# Nanobody variants against ribonuclease VapC

The target was ribonuclease VapC from Pseudomonadota: MILVDSSIWVDHLRQGDPVLSRLLNEGRVLAHPFILGELALGNLRQRDEILGLLADLPQAVVAREGEVLHFIREHALSGSGIGYVDAHLLAATRLTSGTALWTRDKRLAQTAERLKLHAGVLH

The starting nanobody, numbered sequentially along its chain, was: QLQLVESGGGLVQAGGSMRLSCAASRNPVTMLYGWHRQAPGKQRELVAKIRGGRGDYADSVKGRFTISRDNTKNTVYLQMNSLKVEDTAVYYCAALLLADFKKYWGQGTQVTVSS

Predicted complex (target, then binder):
Amino acid sequence: MILVDSSIWVDHLRQGDPVLSRLLNEGRVLAHPFILGELALGNLRQRDEILGLLADLPQAVVAREGEVLHFIREHALSGSGIGYVDAHLLAATRLTSGTALWTRDKRLAQTAERLKLHAGVLH
Amino acid sequence: QLQLVESGGGLVQAGGSMRLSCAASRNPVTMLYGWHRQAPGKQRELVAKIRGGRGDYADSVKGRFTISRDNTKNTVYLQMNSLKVEDTAVYYCAALLLADFKKYWGQGTQVTVSS
């Protein structure tokens, strides 16, 4: 399963992404409530329809606040240049069996690679 | 490509019931299905949509129409009860896919409600 961050979804909404399209057709995409929230803050065509479809995707395990704070401390994420939502996605990826994180954000990708959570090559 | 085929339309007396079916050529789990209708001289309007097993309805059909989905048959249904003459229209099945953000339409099925 692949947890797909906002950067990938934004590109897909704007111009399409053949890799994401294939993963969606194969049923391999997980969502997360914070990705839904970030996309909801943007300008969406077909807003209610798209947000509804994202909510219907299989959901990653959502880390509790204490679990995320422990994860940040355990992996020394302070000062790494990632945000709190990014830390939630890394924690959710770790908590969700058989899951990797796919992102185009350089700092999040580097952190995910260090933690062995990055999706790697998706063809 | 996704293909949608409607069936079940026809002539029915006011107060009667009818079930429409929409067969999809694929089983995309991440799809929003809807039924739309177009009466003569009017614009096409949303009647019902189904998302996550829950139906949402236009006010004009609430309590009379029920949308449902059978994932094992790649089929979406519209159960129409207590039909009124103003329900006369061509009914179209529609689907929106996350995979390409395209809206797919069937060819439509005529529903005629006689008084």

Every structure and binding outcome described here was computed rather than measured.

## CDR3 and CDR1 around target E49 and L53

The first step was T30M+L96N. Binder T30 rested on target L57, and binder L96 lay against target Q46, E49 and L53. Predicted affinity decreased. M30 added target D56 to its contacts, while N96 kept only a hydrogen bond to target Q46. Lost nonpolar packing at 96 was a plausible cause, although the changes were not separated.

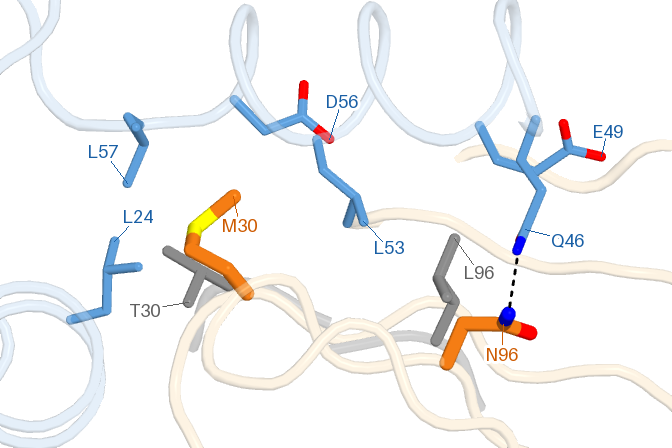
T30M+L96N near target Q46, E49, L53 and L57, with old side chains in gray, new ones in orange and target residues in blue. Throughout, dashed lines are the polar contacts of just the one model drawn; the text follows the consensus of the predictions, so the two can differ.

L96Y+L98H, also made on the starting baseline, replaced the same leucine and binder L98, which nestled among target W9, L24, L53, L54 and L57 and hydrogen-bonded through its backbone to target H12. Predicted affinity decreased sharply, and the binder could not be placed reliably. Polar rings may have suited these leucine sites poorly.

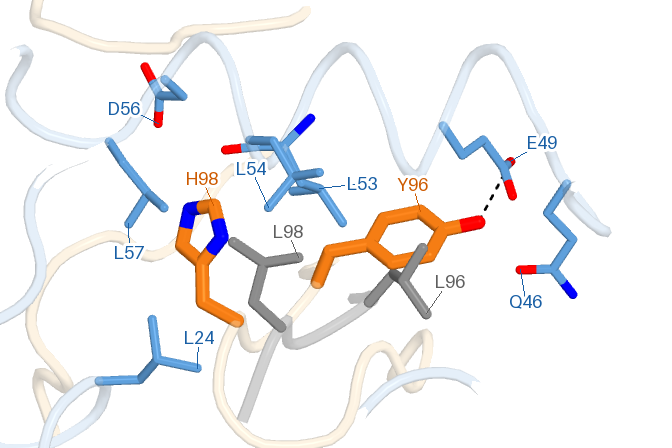
L96Y+L98H beside target L24, Q46, E49, L53, L54 and L57.

In L96K+D100G, a change at the leucine facing target Q46, E49 and L53 accompanied one at binder D100, which only grazed target H12. A large decrease in predicted affinity followed, with no dependable binding geometry. Either a charge in a packing site or a loop loosened by glycine could have been responsible.

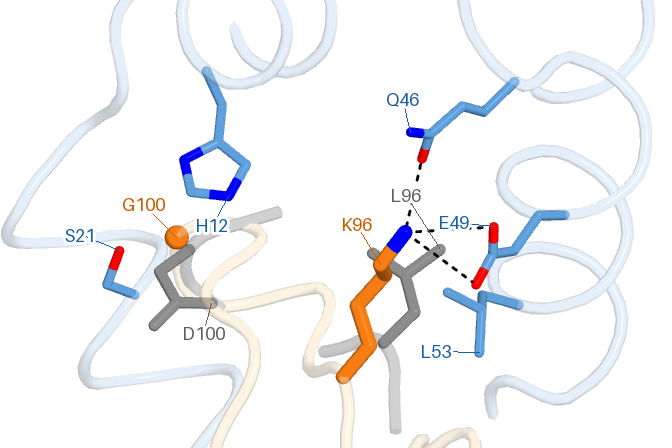
L96K+D100G with target H12, S21, Q46, E49 and L53.

L32I+K103R altered binder L32, which contacted target E49 and L53, and binder K103, which had no consistent partner. Predicted affinity was about the same, so the baseline stayed. I32 preserved the leucine's contacts, as might be expected of an isomer. R103 formed a hydrogen bond to target Q46 and a salt bridge with target E49, without evident benefit.

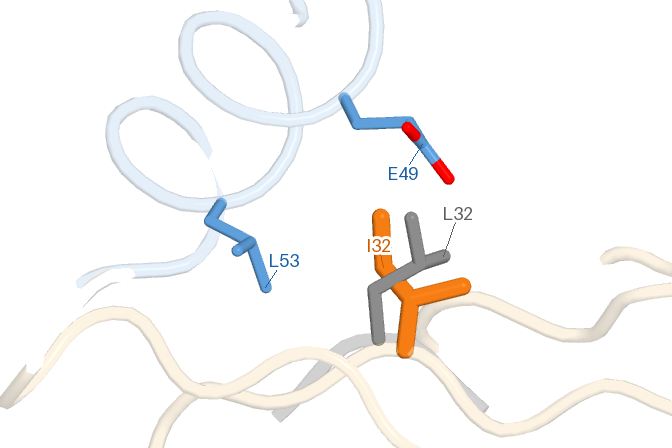
L32I next to target E49 and L53.

L32Y alone put an aromatic ring where the leucine met target E49 and L53. It decreased predicted affinity greatly and left the bound arrangement uncertain. The site probably lacked room for tyrosine.

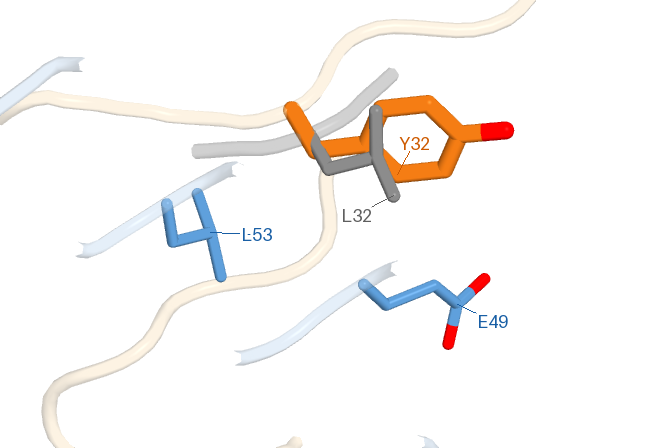
L32Y next to target E49 and L53.

L32K placed a long, positively charged side chain at the same site. Predicted affinity decreased, though less than with tyrosine, and again no reliable complex emerged. Any attraction to target E49 may have been outweighed by the cost of fitting lysine beside the nonpolar target L53.

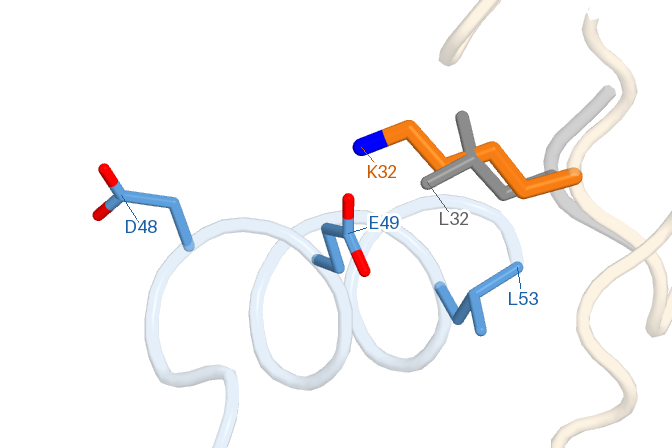
L32K with target D48, E49 and L53.

L96F exchanged the leucine lying on target Q46, E49 and L53 for phenylalanine. Predicted affinity increased, and this variant became the baseline. F96 retained those partners and reached target I50, while binder L98 gained packing with target I50 and binder A99 with target S21. The larger nonpolar face probably covered the helix more fully. This suggested that ring size alone had not caused the decrease with L96Y+L98H.

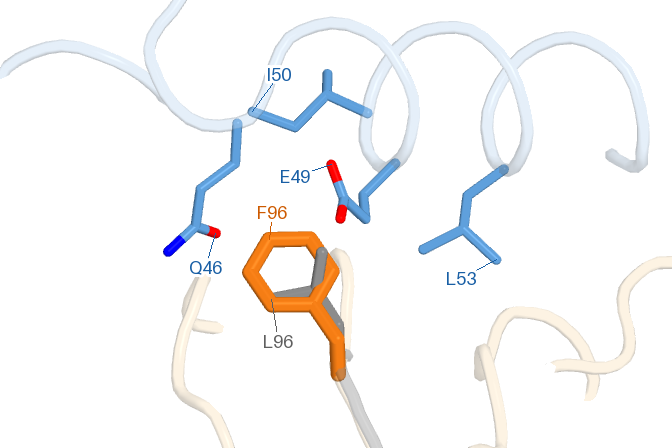
L96F against target Q46, E49, I50 and L53.

## The CDR3 tip and the neighboring CDR1 residues

A99G+D100N changed binder A99, which touched target S21 and made backbone hydrogen bonds to target H12 and S21, and binder D100, which had no stable contact. Predicted affinity decreased steeply. G99 kept the hydrogen bonds but not the packing. Binder L98 gained target W9 while losing I50 and L54, and binder G52 lost its backbone bond to target D56. Glycine may have made the loop too flexible, though removing the charge at 100 could also have mattered.

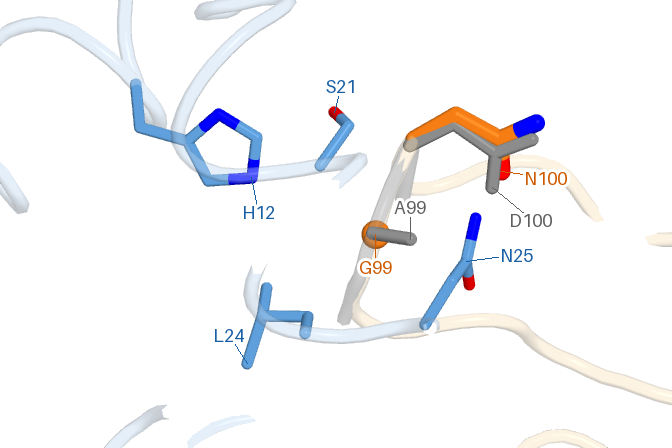
A99G+D100N near target H12, S21, L24 and N25.

M31V shortened a binder residue that only brushed target L53. Predicted affinity was essentially unchanged, and the change was not kept at this step. V31 remained just as peripheral. Elsewhere, gains such as binder L98 meeting target W9 apparently balanced losses such as its contact with target I50.

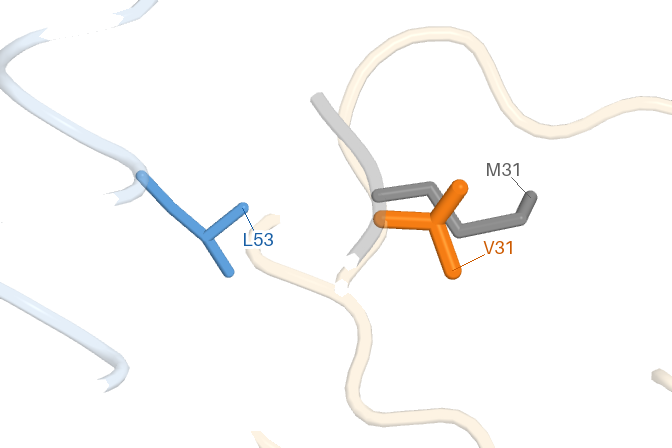
M31V beside target L53.

M31L+L98I paired that peripheral position with binder L98, which in this baseline lay against target I50, L53, L54 and L57. The result was a large decrease in predicted affinity. L31 stayed marginal, and both I98 and binder T30 lost contact with target L57. Because position 31 had tolerated valine, the likelier cause was isoleucine's branching close to the backbone at 98, although this was not isolated.

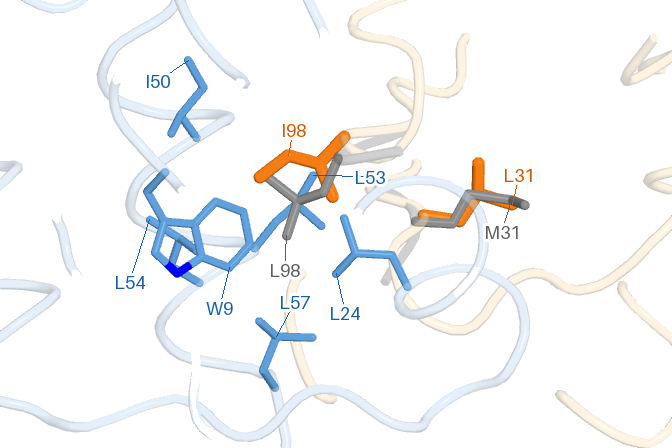
M31L+L98I among target W9, L24, I50, L53, L54 and L57.

A99L+F101M enlarged the alanine beside target S21 and replaced binder F101, which covered target H12, L13 and I50. Predicted affinity decreased. L99 kept its backbone bonds but leaned on target L24 instead of S21, M101 retained the phenylalanine's partners, and binder L98 traded target I50 for W9. Extra bulk at 99 may have shifted the loop, but methionine's share was unknown.

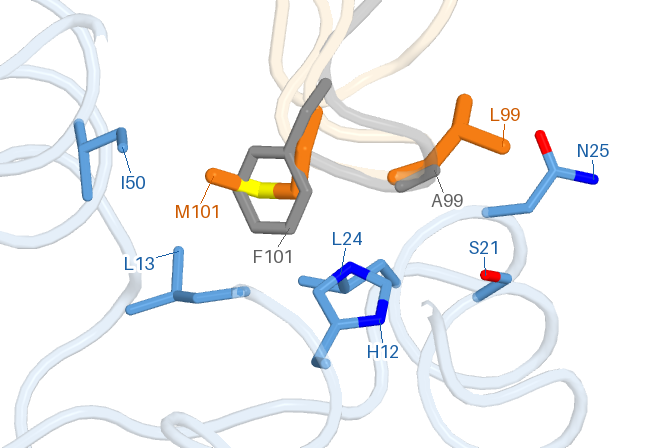
A99L+F101M with target H12, L13, S21, L24 and I50.

T30S+L32G trimmed the binder side chains facing target L57 and target E49 and L53, respectively. Predicted affinity held about level, and the baseline was retained. S30 touched target L24 instead, and G32 scarcely reached target L53. The leucine's packing at 32 therefore seemed dispensable, which fitted the idea that tyrosine and lysine had crowded the site.

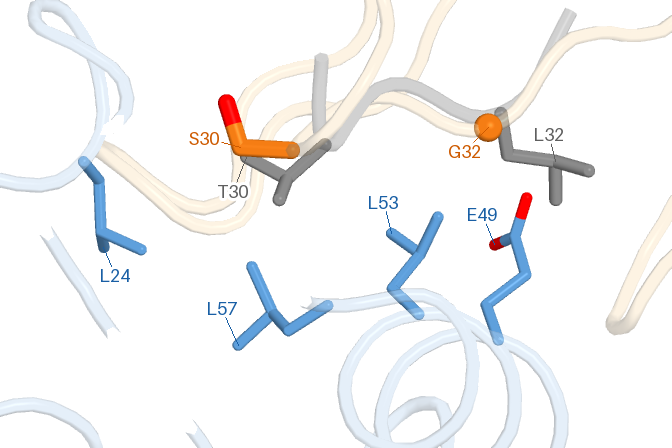
T30S+L32G near target L24, E49, L53 and L57.

T30I+F101V changed the threonine on target L57 and the phenylalanine on target H12, L13 and I50. There was no clear change in predicted affinity, and the pair was set aside. I30 added target L53, while V101 kept target H12 and L13 but lost I50. Binder R51, L98 and A99 gained target L53, W9 and L24, respectively. These gains may have been offset as L98 left target I50 and L54 and binder G52 lost its bond to target D56.

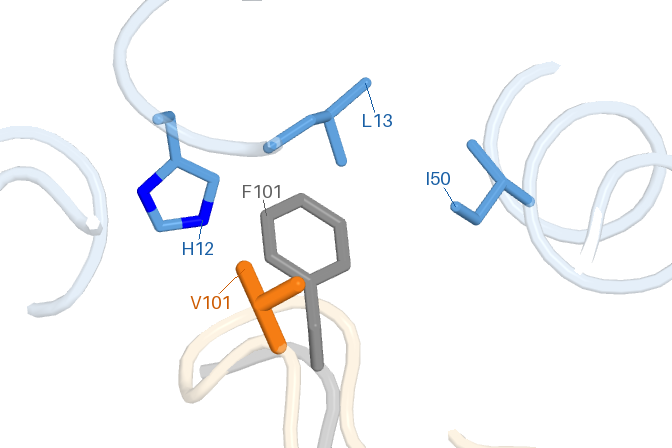
F101V beside target H12, L13 and I50.

M31V+F101V combined valines at the position skimming target L53 and the one covering target H12, L13 and I50. Predicted affinity increased, and both changes joined L96F in the baseline. V31 hardly touched the target, V101 rested on target H12 and L13, and the surrounding contacts shifted as in the preceding step. Since M31V alone and T30I+F101V had both been neutral, the gain appeared to depend on the combination. The contacts did not explain it.

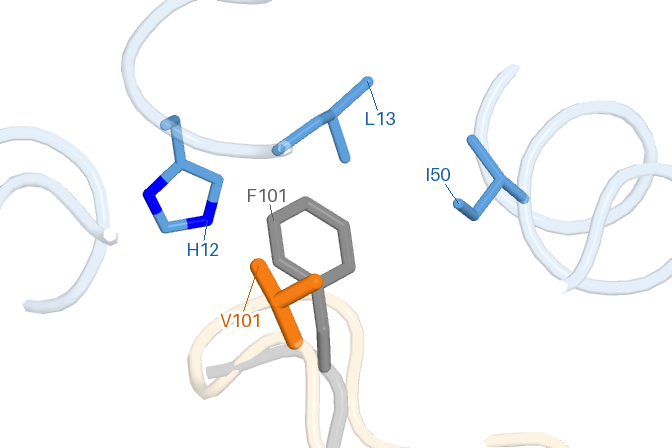
F101V with target H12, L13 and I50.

## CDR2 and the edge around target L24 and N25

L32P+R51W replaced the leucine on target E49 and L53 together with binder R51. That arginine lay along target G52, L53 and D56, hydrogen-bonding to the backbone of the glycine and forming a salt bridge with the aspartate. Predicted affinity decreased markedly. W51 kept the packing but neither polar interaction, and P32 touched only target L53. Loss of the charge pair was a likely contributor, and proline may also have distorted CDR1.

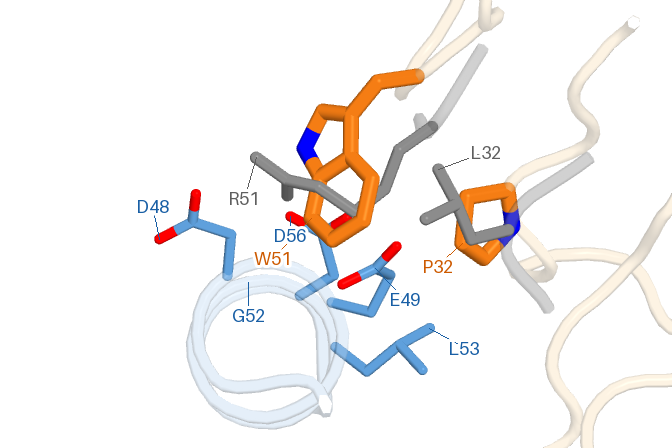
L32P+R51W against target D48, E49, G52, L53 and D56.

V29R+T30N altered binder V29, which had only glancing contact with target L24 and N25, and binder T30, on target L57. The pair increased predicted affinity and was carried forward. R29 hydrogen-bonded to the backbone of target N25 and stretched across target N25, E26 and G27, whereas N30 made only faint contacts. The arginine's longer reach probably extended the interface, though it was not tested alone.

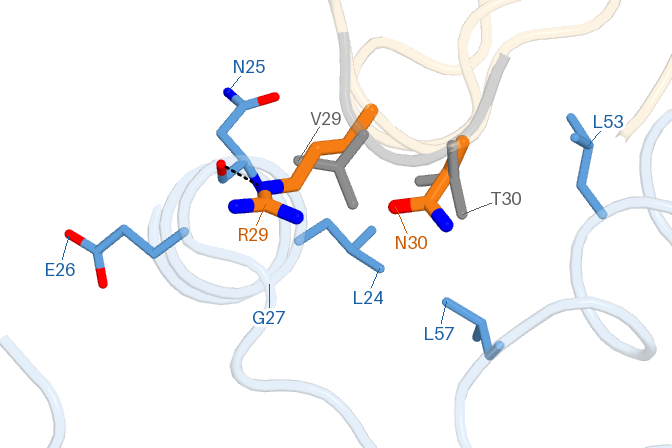
V29R+T30N near target L24, N25, E26, G27 and L57.

N30H+L32V changed the asparagine that grazed target L24, L53 and L57 and the leucine on target E49 and L53. An increase in predicted affinity made this the baseline. H30 settled against target L24 and L57, and V32 kept the leucine's partners. Binder A99 lost its backbone bond to target H12, and binder K103 lost a salt bridge it had by then formed with target E49. Fuller packing at 30 or a more compact fit at 32 may have outweighed these losses.

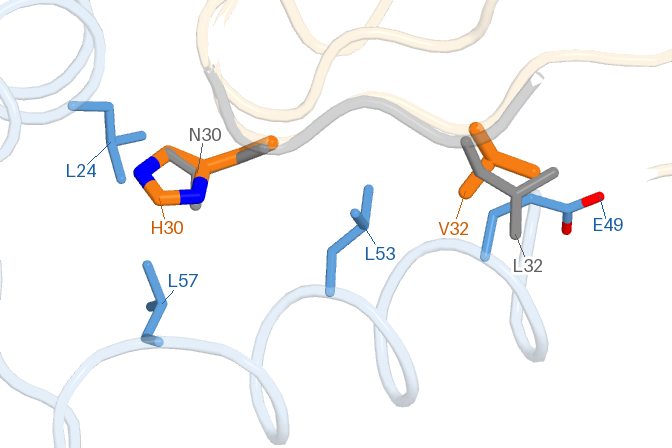
N30H+L32V with target L24, E49, L53 and L57.

R29S+L98Y replaced the arginine spanning target N25 to G27 and the leucine now seated among target W9, L24 and L53. Predicted affinity decreased by a wide margin, and the binder's placement became unreliable. Tyrosine was probably too large or polar for that hydrophobic patch, and serine would have lacked the arginine's reach.

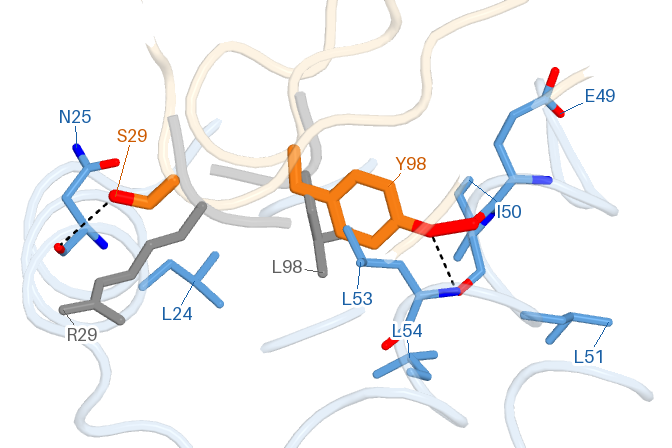
R29S+L98Y near target L24, N25, I50, L53 and L54.

H30N+L97V restored asparagine where histidine met target L24 and L57, and shortened binder L97, which had no persistent target contact. Predicted affinity stayed about the same, and neither change was adopted. N30 again touched the target only lightly, and V97 found no partner. The histidine's packing thus seemed to matter little, hinting that L32V had contributed to the earlier gain, unless L97V masked a loss here.

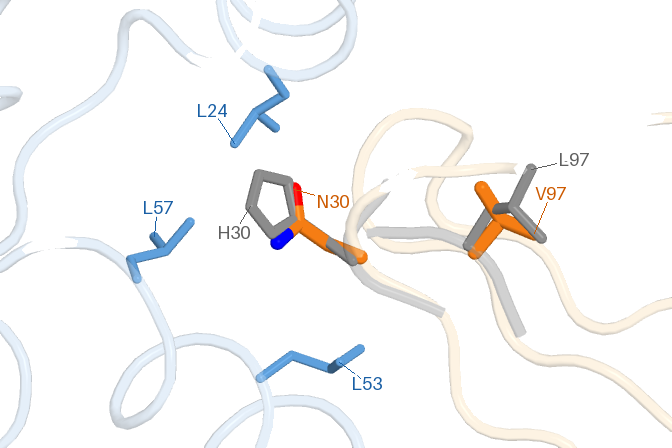
H30N+L97V with target L24, L53 and L57.

## The interface as a whole

The best design carried V29R+T30H+M31V+L32V+L96F+F101V. Its interface was modelled with confidence, and its predicted affinity was far above that of the start.

Its sequence was: QLQLVESGGGLVQAGGSMRLSCAASRNPRHVVYGWHRQAPGKQRELVAKIRGGRGDYADSVKGRFTISRDNTKNTVYLQMNSLKVEDTAVYYCAAFLLADVKKYWGQGTQVTVSS

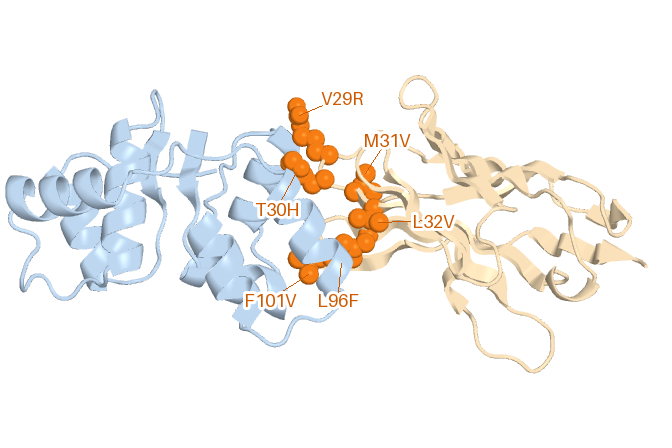
The whole final complex, with the target in pale blue, the binder in pale orange and side chains that differ from the start as orange spheres.

The predictions favored a nonpolar CDR3 core laid against the target's helices. Phenylalanine at binder position 96, covering target Q46, E49, I50 and L53, was the only single change that increased predicted affinity. Leucine was preferred at 98, among target W9, L24 and L53, and alanine at 99, against target S21 and L24. Every variant that replaced either did worse, although each carried a second change. At 101, valine on target H12 and L13 was favored when paired with valine at 31.

Around this core, the predictions favored long, basic side chains with polar partners: binder R51 with target D56 and binder R29 with the backbone of target N25. Binder K49 also formed a salt bridge with target D48 but was never varied. Binder position 32 suited a compact residue such as valine, and position 30 accepted several kinds of side chain.

The predictions argued directly against tyrosine or lysine at binder position 32. On the weaker evidence of paired changes, they also disfavored polar or charged residues at 96, rings or isoleucine at 98, glycine or leucine at 99, proline at 32, and giving up R51 or D100.